# Mutating a minibinder against a Laceyella DUF2313 protein

The site posed a mixed chemical problem: a helix displaying both methionines and glutamates lay beside strands and loops with aliphatic, aromatic and polar side chains. A binder had to cover nonpolar surface without stranding polar groups away from water. The target was a DUF2313 domain-containing protein from Laceyella, and the starting design was a helical minibinder of 71 residues.

Target sequence: MDVSKQDLYDLIDRLDPREWKAAHAFLLNLVQTASQDASQSQKRRFYAEIEKKEAVVRPISEREMEQMSGLLEQLTLSELQAELAVPVTWNGPIDCHVMISAAIVPFLREQSPSEQRTIMETMAELQCFPPRLEMRRLFELEGNLQLNMGLYRSICYIDHENDAIVVFTLDYDG

Starting binder: MEFNYDNLTDEDIGIHPKKVKELLDSGDLEGARSYILDVFKKVKNEEIKQKVAREFFEVLIDYWKKKRKEQ

A model of the two together, with the target as the first chain:
């Protein structure tokens, strides 16, 4: 028996504003609890898929070509004024996983094994609620998030057909 | 005369990122984008398509880094 998002919105609309703070605290706790358990399972799955390499990496898609070439007009990087948190209305199943586009594999191979491990561990954090990554929405490319991972910067999107977060760019930020 | 996109050699693959770089250097951003997408659609062999796509990504990333430094 499914409860829709609209059912939840309707309940919130009927809630006395004096109760909004309490309702927010309950919902935040539920999201954080569910996300912690799912995030740890997803991190373990992501690491296992990295050991196999082929289960994590996917071919470059037309969407990725469209998204990357669409960035040509964005001259001042990253300065969308956006919340750092992943939206709490994440639509994927709890069992989402991180995938890597083949587009970033050459860059990854150029990095030392220690740097490769650090980058991959940082990407695994995409499955946490709240994520422990600095993230920004890109207004000019809806559906994309910019990730700051220390000295690295990347862009990802949600692939709803495969229940995946796909990282498809990666470079030094400086 | 069009390229035979089903049978590109390694040399032919290299032509496409060079043309994209020329378009970017001349400031024709829409032309570069259209060229990339058109080539990607026309290449049917998956292995060749991935090689060309990888070359395009490298050119785009280099362009982005260059523009970032100029800011």
């Amino acid at each position: 028996m499914d409860v829709s998002k609209q059912d939840l919105y309707d309940l919130i609309d009927r809630l006395d504003p004096r109760e909004w703070k309490a309702a927010h605290a309950f919902l935040l706790n539920l999201v954080q609890t569910a996300s912690q358990d799912a995030s740890q399972s997803q991190k373990r799955r992501f690491y296992a898929e990295i050991e196999k390499k082929e289960a994590v990496v996917r071919p470059i898609s037309e969407r990725e070509m469209e998204q990357m070439s669409g960035l040509l007009e964005q001259l001042t990087l990253s300065e969308l004024q956006a919340e750092l948190a992943v939206p709490v209305t994440w639509n994927g199943p709890i069992d989402c996983h991180v995938m890597i586009s083949a587009a970033i594999v050459p860059f990854l191979r150029e990095q030392s094994p220690s740097e490769q491990r650090t980058i991959m561990e940082t990407m695994a954090e995409l499955q946490c609620f709240p994520p422990r990554l600095e993230m920004r929405r890109l207004f000019e490319l809806e559906g994309n998030l910019q990730l700051n991972m220390g000295l690295y910067r990347s862009i990802c999107y949600i692939d709803h057909e495969n229940d995946a977060i796909v990282v498809f760019t990666l470079d030094y930020d400086g | 005369m069009e390229f035979n996109y089903d049978n590109l050699t390694d040399e032919d693959i290299g032509i496409h990122p060079k043309k994209v770089k020329e378009l970017l250097d001349s400031g024709d951003l829409e032309g570069a984008r259209s060229y990339i997408l058109d080539v990607f659609k026309k290449v049917k062999n998956e292995e060749i398509k991935q090689k060309v796509a990888r070359e395009f990504f490298e050119v785009l990333i280099d362009y982005w880094k260059k523009k970032r430094k100029e800011q």

All structures and binding effects were predicted by computation, and none was measured. Each mutant was compared with the parent sequence, meaning the best design up to that point. Mutations were always in the binder.

## Mutant 1

Ile36→Val + Gln50→Leu + Ala53→Asp greatly reduced predicted binding, and no reliable pose emerged. In binder helix 3, Gln50 had hydrogen-bonded to the backbone of target Ile60, a residue that Ala53 also touched. Leucine cannot make that side-chain bond, and aspartate would bring charge to a nonpolar contact. Either may have mattered more than shortening the marginally engaged Ile36.

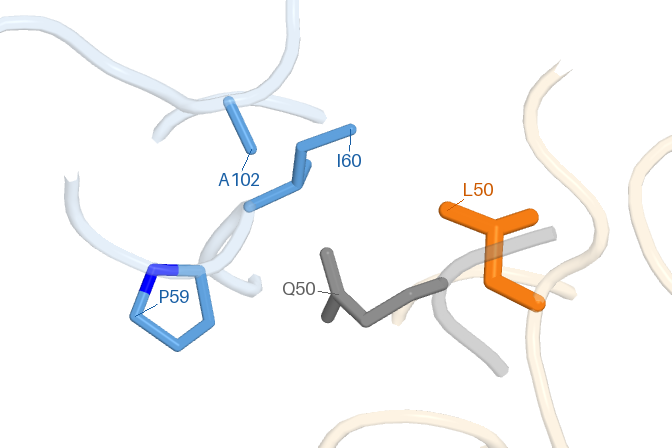
Gln50→Leu overlaid on the parent pose, with the old side chain gray, the new one orange, and target Pro59, Ile60 and Ala102 blue. In every panel, a dashed line is a polar contact in that particular model; some don't hold up in repeat predictions, and the text doesn't count them.

## Mutant 2

Leu24→Ile + Phe40→Leu + Tyr63→Ile was computed to be strongly unfavorable. Binder Leu24 and Tyr63 had both rested against target Leu72, while Phe40 in helix 2 covered target Ser61, Glu62 and Met65. Removing the aromatic rings plausibly weakened both patches, but the mutant could not be placed with confidence.

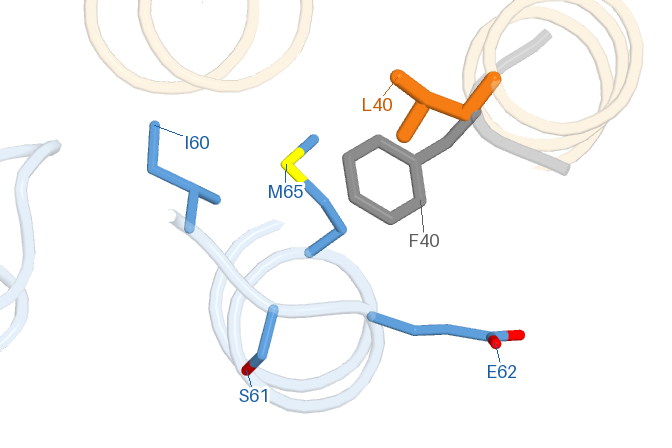
Phe40→Leu overlaid near target Ile60, Ser61, Glu62 and Met65.

## Mutant 3

Phe40→Val + Lys41→Leu was predicted to bind more weakly. Valine kept target Met65 but no longer reached Ser61 or Glu62. Position 41 moved from target Glu62 to Glu66 and lost a positive charge suited to that acidic stretch. A new contact between binder Ala53 and target Met65 apparently did not compensate.

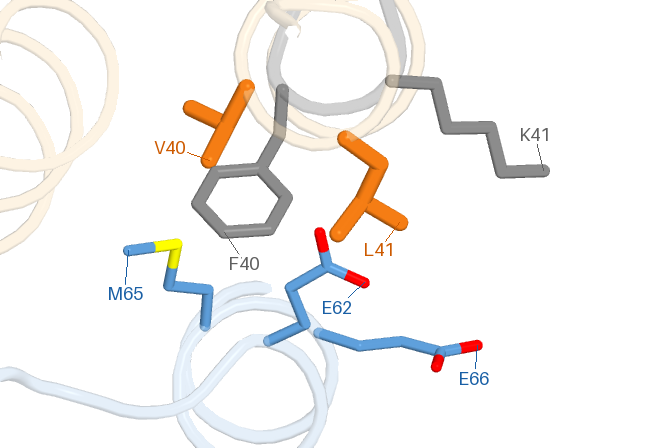
Phe40→Val + Lys41→Leu beside target Glu62, Met65 and Glu66.

## Mutant 4

Leu37→Phe + Phe40→His + Arg68→His was predicted to destabilize the complex severely. Phe37 retained target Glu66 but lost Met65, and the smaller, more polar His40 gave up target Ser61. Near the end of helix 3, the salt bridge from Arg68 to target Asp171 gave way to a glancing contact with Gln74. These losses could not be weighed separately.

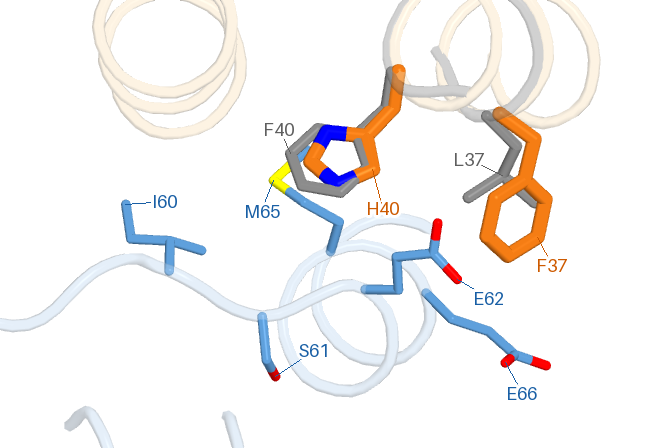
Leu37→Phe + Phe40→His with target Ser61, Glu62, Met65 and Glu66.

## Mutant 5

With Arg33→Ser + Phe40→Tyr + Ala53→Leu, predicted binding was sharply reduced. No dependable pose was found. Serine was probably too short to replace the hydrogen bond from Arg33 to target Ser69, leucine may have crowded target Ile60, and the tyrosine hydroxyl may have fitted poorly near target Met65.

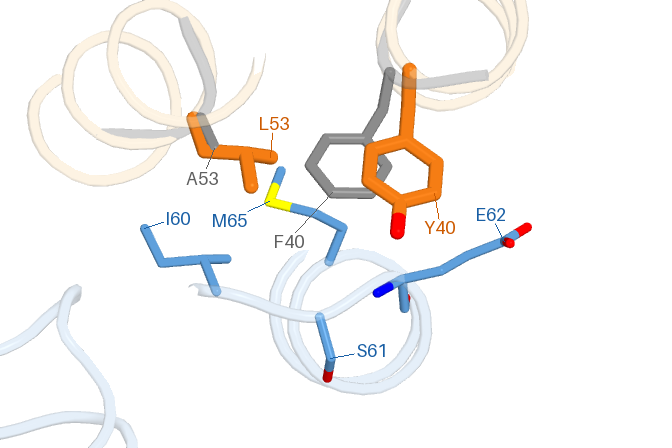
Phe40→Tyr + Ala53→Leu overlaid near target Ile60, Ser61, Glu62 and Met65.

## Mutant 6

Ala32→Leu + Ile61→Val was predicted to bind far more weakly, and its placement was uncertain. Binder Ala32 had only grazed target Leu72, while Ile61 had leaned on target Met68. Added bulk in helix 2 might have disturbed the binder's own packing, but the contacts did not explain so large an effect.

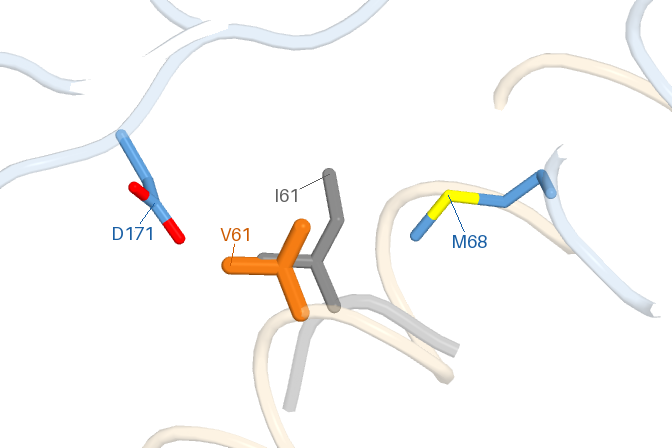
Ile61→Val overlaid near target Met68 and Asp171.

## Mutant 7

Phe40→Leu + Leu60→Tyr + Arg68→Tyr was computed to be unfavorable. Tyr60 added target Leu71 to its neighbors, but Leu40 held only target Met65, and Tyr68 traded the salt bridge for contact with target Asn162. The binder shifted, and its Phe56 and Phe57 left target Met65, perhaps outweighing a new salt bridge from binder Lys49 to target Glu62.

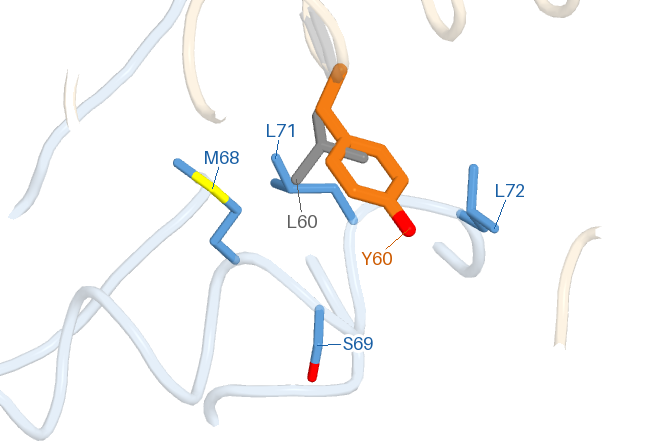
Leu60→Tyr among target Met68, Ser69, Leu71 and Leu72.

## Mutant 8

Leu24→Asp + Arg54→Thr reduced predicted binding. In helix 1, aspartate gave up leucine's nonpolar contact with target Leu72, while Thr54 merely brushed target Phe139 and Leu141. Binder Phe57 reached target Asn144 but left Ile60 and Met65. Poorer hydrophobic coverage was a likely cost.

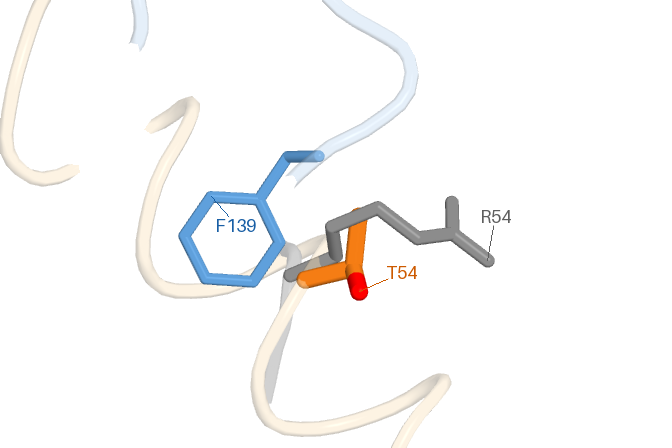
Arg54→Thr next to target Phe139.

## Mutant 9

Leu29→Lys + Ala32→Phe + Leu37→Lys was predicted to be strongly destabilizing. Lys29 and Lys37 formed salt bridges with target Glu73 and Glu66, respectively, and Phe32 met target Ser69. However, the leucines' contacts with target Leu72 and Met65 disappeared, and binder Phe40 and Phe57 also lost packing. The new ion pairs seemed a poor exchange for nonpolar burial.

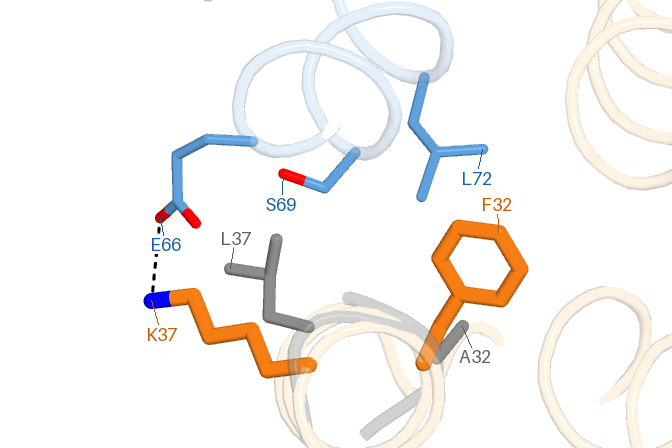
Ala32→Phe + Leu37→Lys with target Glu66, Ser69 and Leu72.

## Mutant 10

For Glu30→Asn + Leu60→Phe, predicted binding was reduced. Position 30 had no persistent target contact in either form. Phe60 kept target Met68 and Leu72 and added Ser69 and Leu71, yet binder Phe57 lost target Met65. As with tyrosine, a ring at position 60 may have displaced neighboring parts of helix 3.

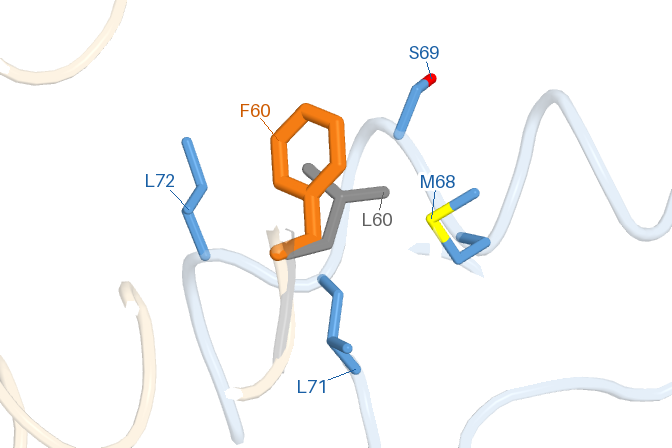
Leu60→Phe among target Met68, Ser69, Leu71 and Leu72.

## Mutant 11

Arg54→Lys + Phe57→Lys + Arg68→Asp was computed to be highly unfavorable, with no trustworthy pose. Binder Phe57 had occupied a largely nonpolar patch including target Ile60, Met65, Met68 and Ala103, where burying a charge could be costly. Asp68 would also be expected to repel target Asp171, arginine's former partner. The starting design remained the parent sequence.

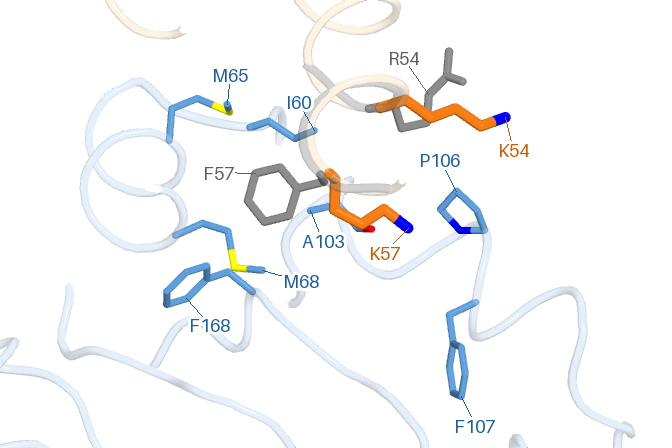
Arg54→Lys + Phe57→Lys overlaid near target Ile60, Met65, Met68 and Ala103.

## Mutant 12

Ile36→Met + Lys41→Arg + Phe57→Asn improved predicted binding and became the parent sequence. Met36 settled against target Met65 and Ser69, which isoleucine had scarcely reached, and Arg41 formed a salt bridge with target Glu62. Asn57 touched target Met68 and Phe139 and hydrogen-bonded to Asn144, suggesting that a neutral polar group could fit here when given a partner.

Binder Arg54, Ile61 and Arg68 also gained contacts with target Phe139, Leu141 and Asn162, respectively. No single mutation could be credited.

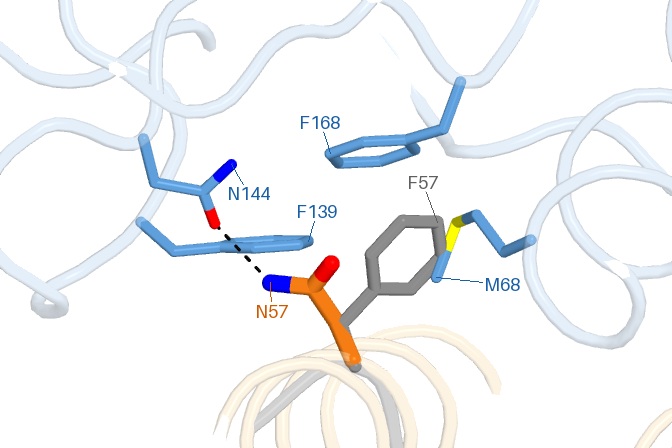
Phe57→Asn with target Met68, Phe139, Asn144 and Phe168.

## Mutant 13

Arg33→Lys + Phe40→Trp + Trp64→Leu was predicted to bind more tightly, and all three mutations were carried forward. Lys33 lay against target Ser69 and Gly70, without arginine's hydrogen bond to Ser69 or salt bridge to Glu66. Trp40 covered target Glu62 and Met65. Trp64 had spanned target Leu71, Gln74, Tyr157, Asp159 and Val166, whereas Leu64 sat on Leu71 and Leu72.

Binder Arg68 gained a hydrogen bond to target Gln74. A closer fit among the leucines may have helped, although with several interactions lost, the contacts explained the gain only partly.

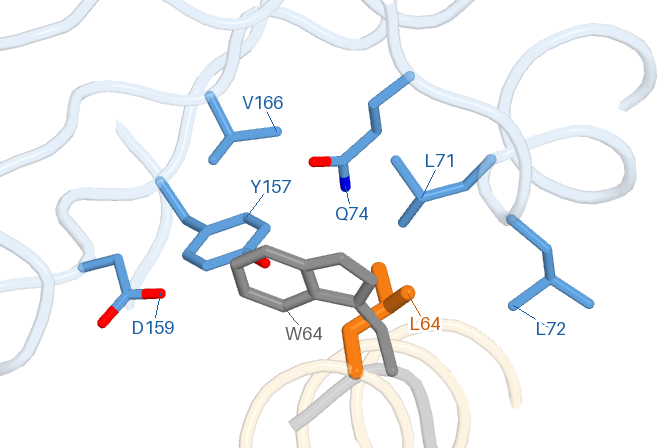
Trp64→Leu with target Leu71, Leu72, Gln74, Tyr157, Asp159 and Val166.

## Mutant 14

Gln50→Pro + Leu64→Asn greatly reduced predicted binding. Proline, which tends to disrupt helices, lost the hydrogen bond to the backbone of target Ile60 and contacted Glu140 instead. Polar Asn64 left target Leu71 and only skimmed Leu72, Gln74 and Tyr157. Helix 3 thus appeared to lose anchors near both ends.

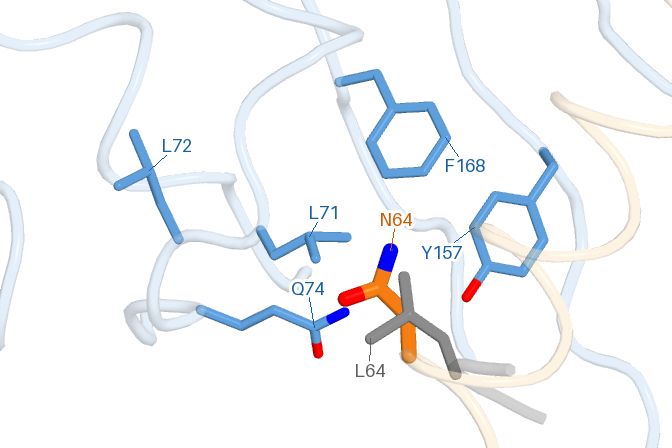
Leu64→Asn with target Leu71, Leu72, Gln74 and Tyr157.

## Mutant 15

Pro17→Ala + Asn45→Asp was predicted to stabilize the complex and became the parent sequence. Neither position touched the target consistently before or after, so contacts offered no explanation. Alanine might have favored helix 1, or aspartate the loop preceding helix 3.

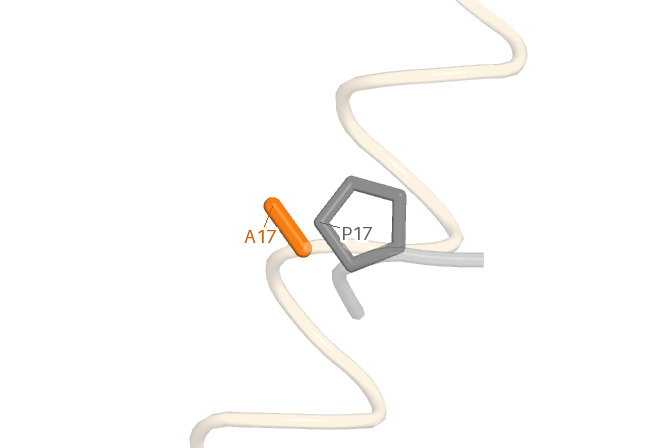
Pro17→Ala, with no target residue close enough to be drawn.

## Mutant 16

Trp40→Ile + Lys65→Glu was predicted to bind more weakly and was not kept. Ile40 retained target Met65 but lost Ser61 and Glu62, as valine and leucine had. Glu65 hydrogen-bonded to target Tyr157, against which lysine had rested. Binder Lys49 replaced Arg41 in the salt bridge with target Glu62, and binder Leu37 left target Met65. The smaller side chain at position 40 probably contributed.

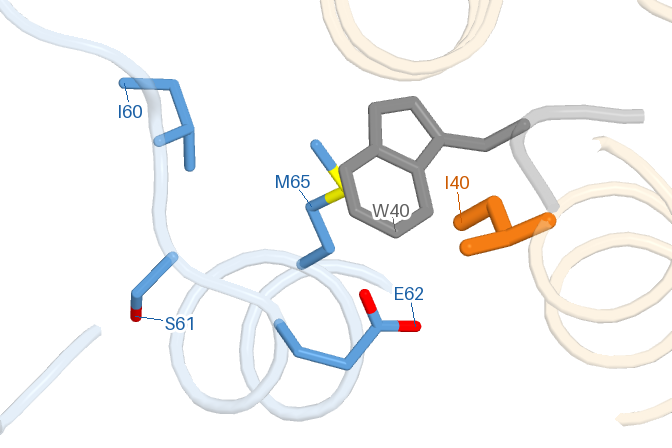
Trp40→Ile beside target Ile60, Ser61, Glu62 and Met65.

## The resulting design

Mutant 15 was the best overall, with predicted binding greatly improved over the start and a confidently modelled interface. It carried Pro17→Ala + Arg33→Lys + Ile36→Met + Phe40→Trp + Lys41→Arg + Asn45→Asp + Phe57→Asn + Trp64→Leu.

Final binder: MEFNYDNLTDEDIGIHAKKVKELLDSGDLEGAKSYMLDVWRKVKDEEIKQKVAREFNEVLIDYLKKKRKEQ

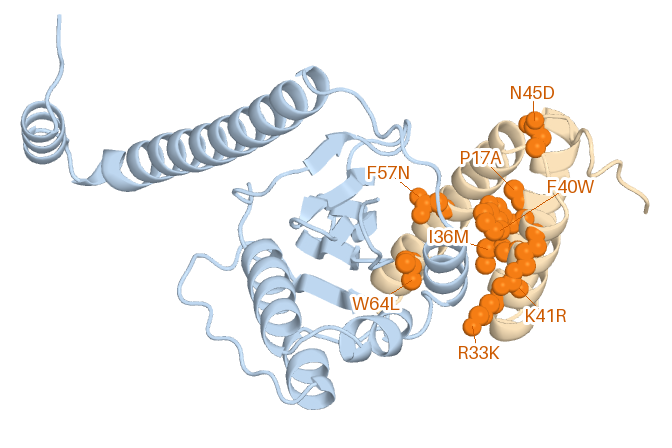
The final complex, with the target pale blue, the binder pale orange and side chains that differ from the start as orange spheres.

## What this target wants from a binder

Mutations always came in groups, so these preferences are inferences. On binder helix 2, the predictions favored nonpolar Leu29 against target Leu72, and Met36 and Leu37 along the target helix near Ser69. They favored a large aromatic at position 40, tryptophan or phenylalanine, over target Glu62 and Met65, with positive Arg41 pairing with target Glu62 and Glu66.

On helix 3, they favored neutral amides with hydrogen-bond partners: Gln50 for the backbone of target Ile60, and Asn57 for target Asn144. Small Ala53 suited target Ile60, aliphatic Leu60 and Leu64 suited the surface around target Leu71, and Ile61 reached target Leu141, Tyr157 and Phe168.

The predictions disfavored combinations that shrank binder position 40 or gave it tyrosine, put a ring at 60, or removed Gln50. They also disfavored combinations that placed charge on nonpolar contacts, even when new salt bridges formed.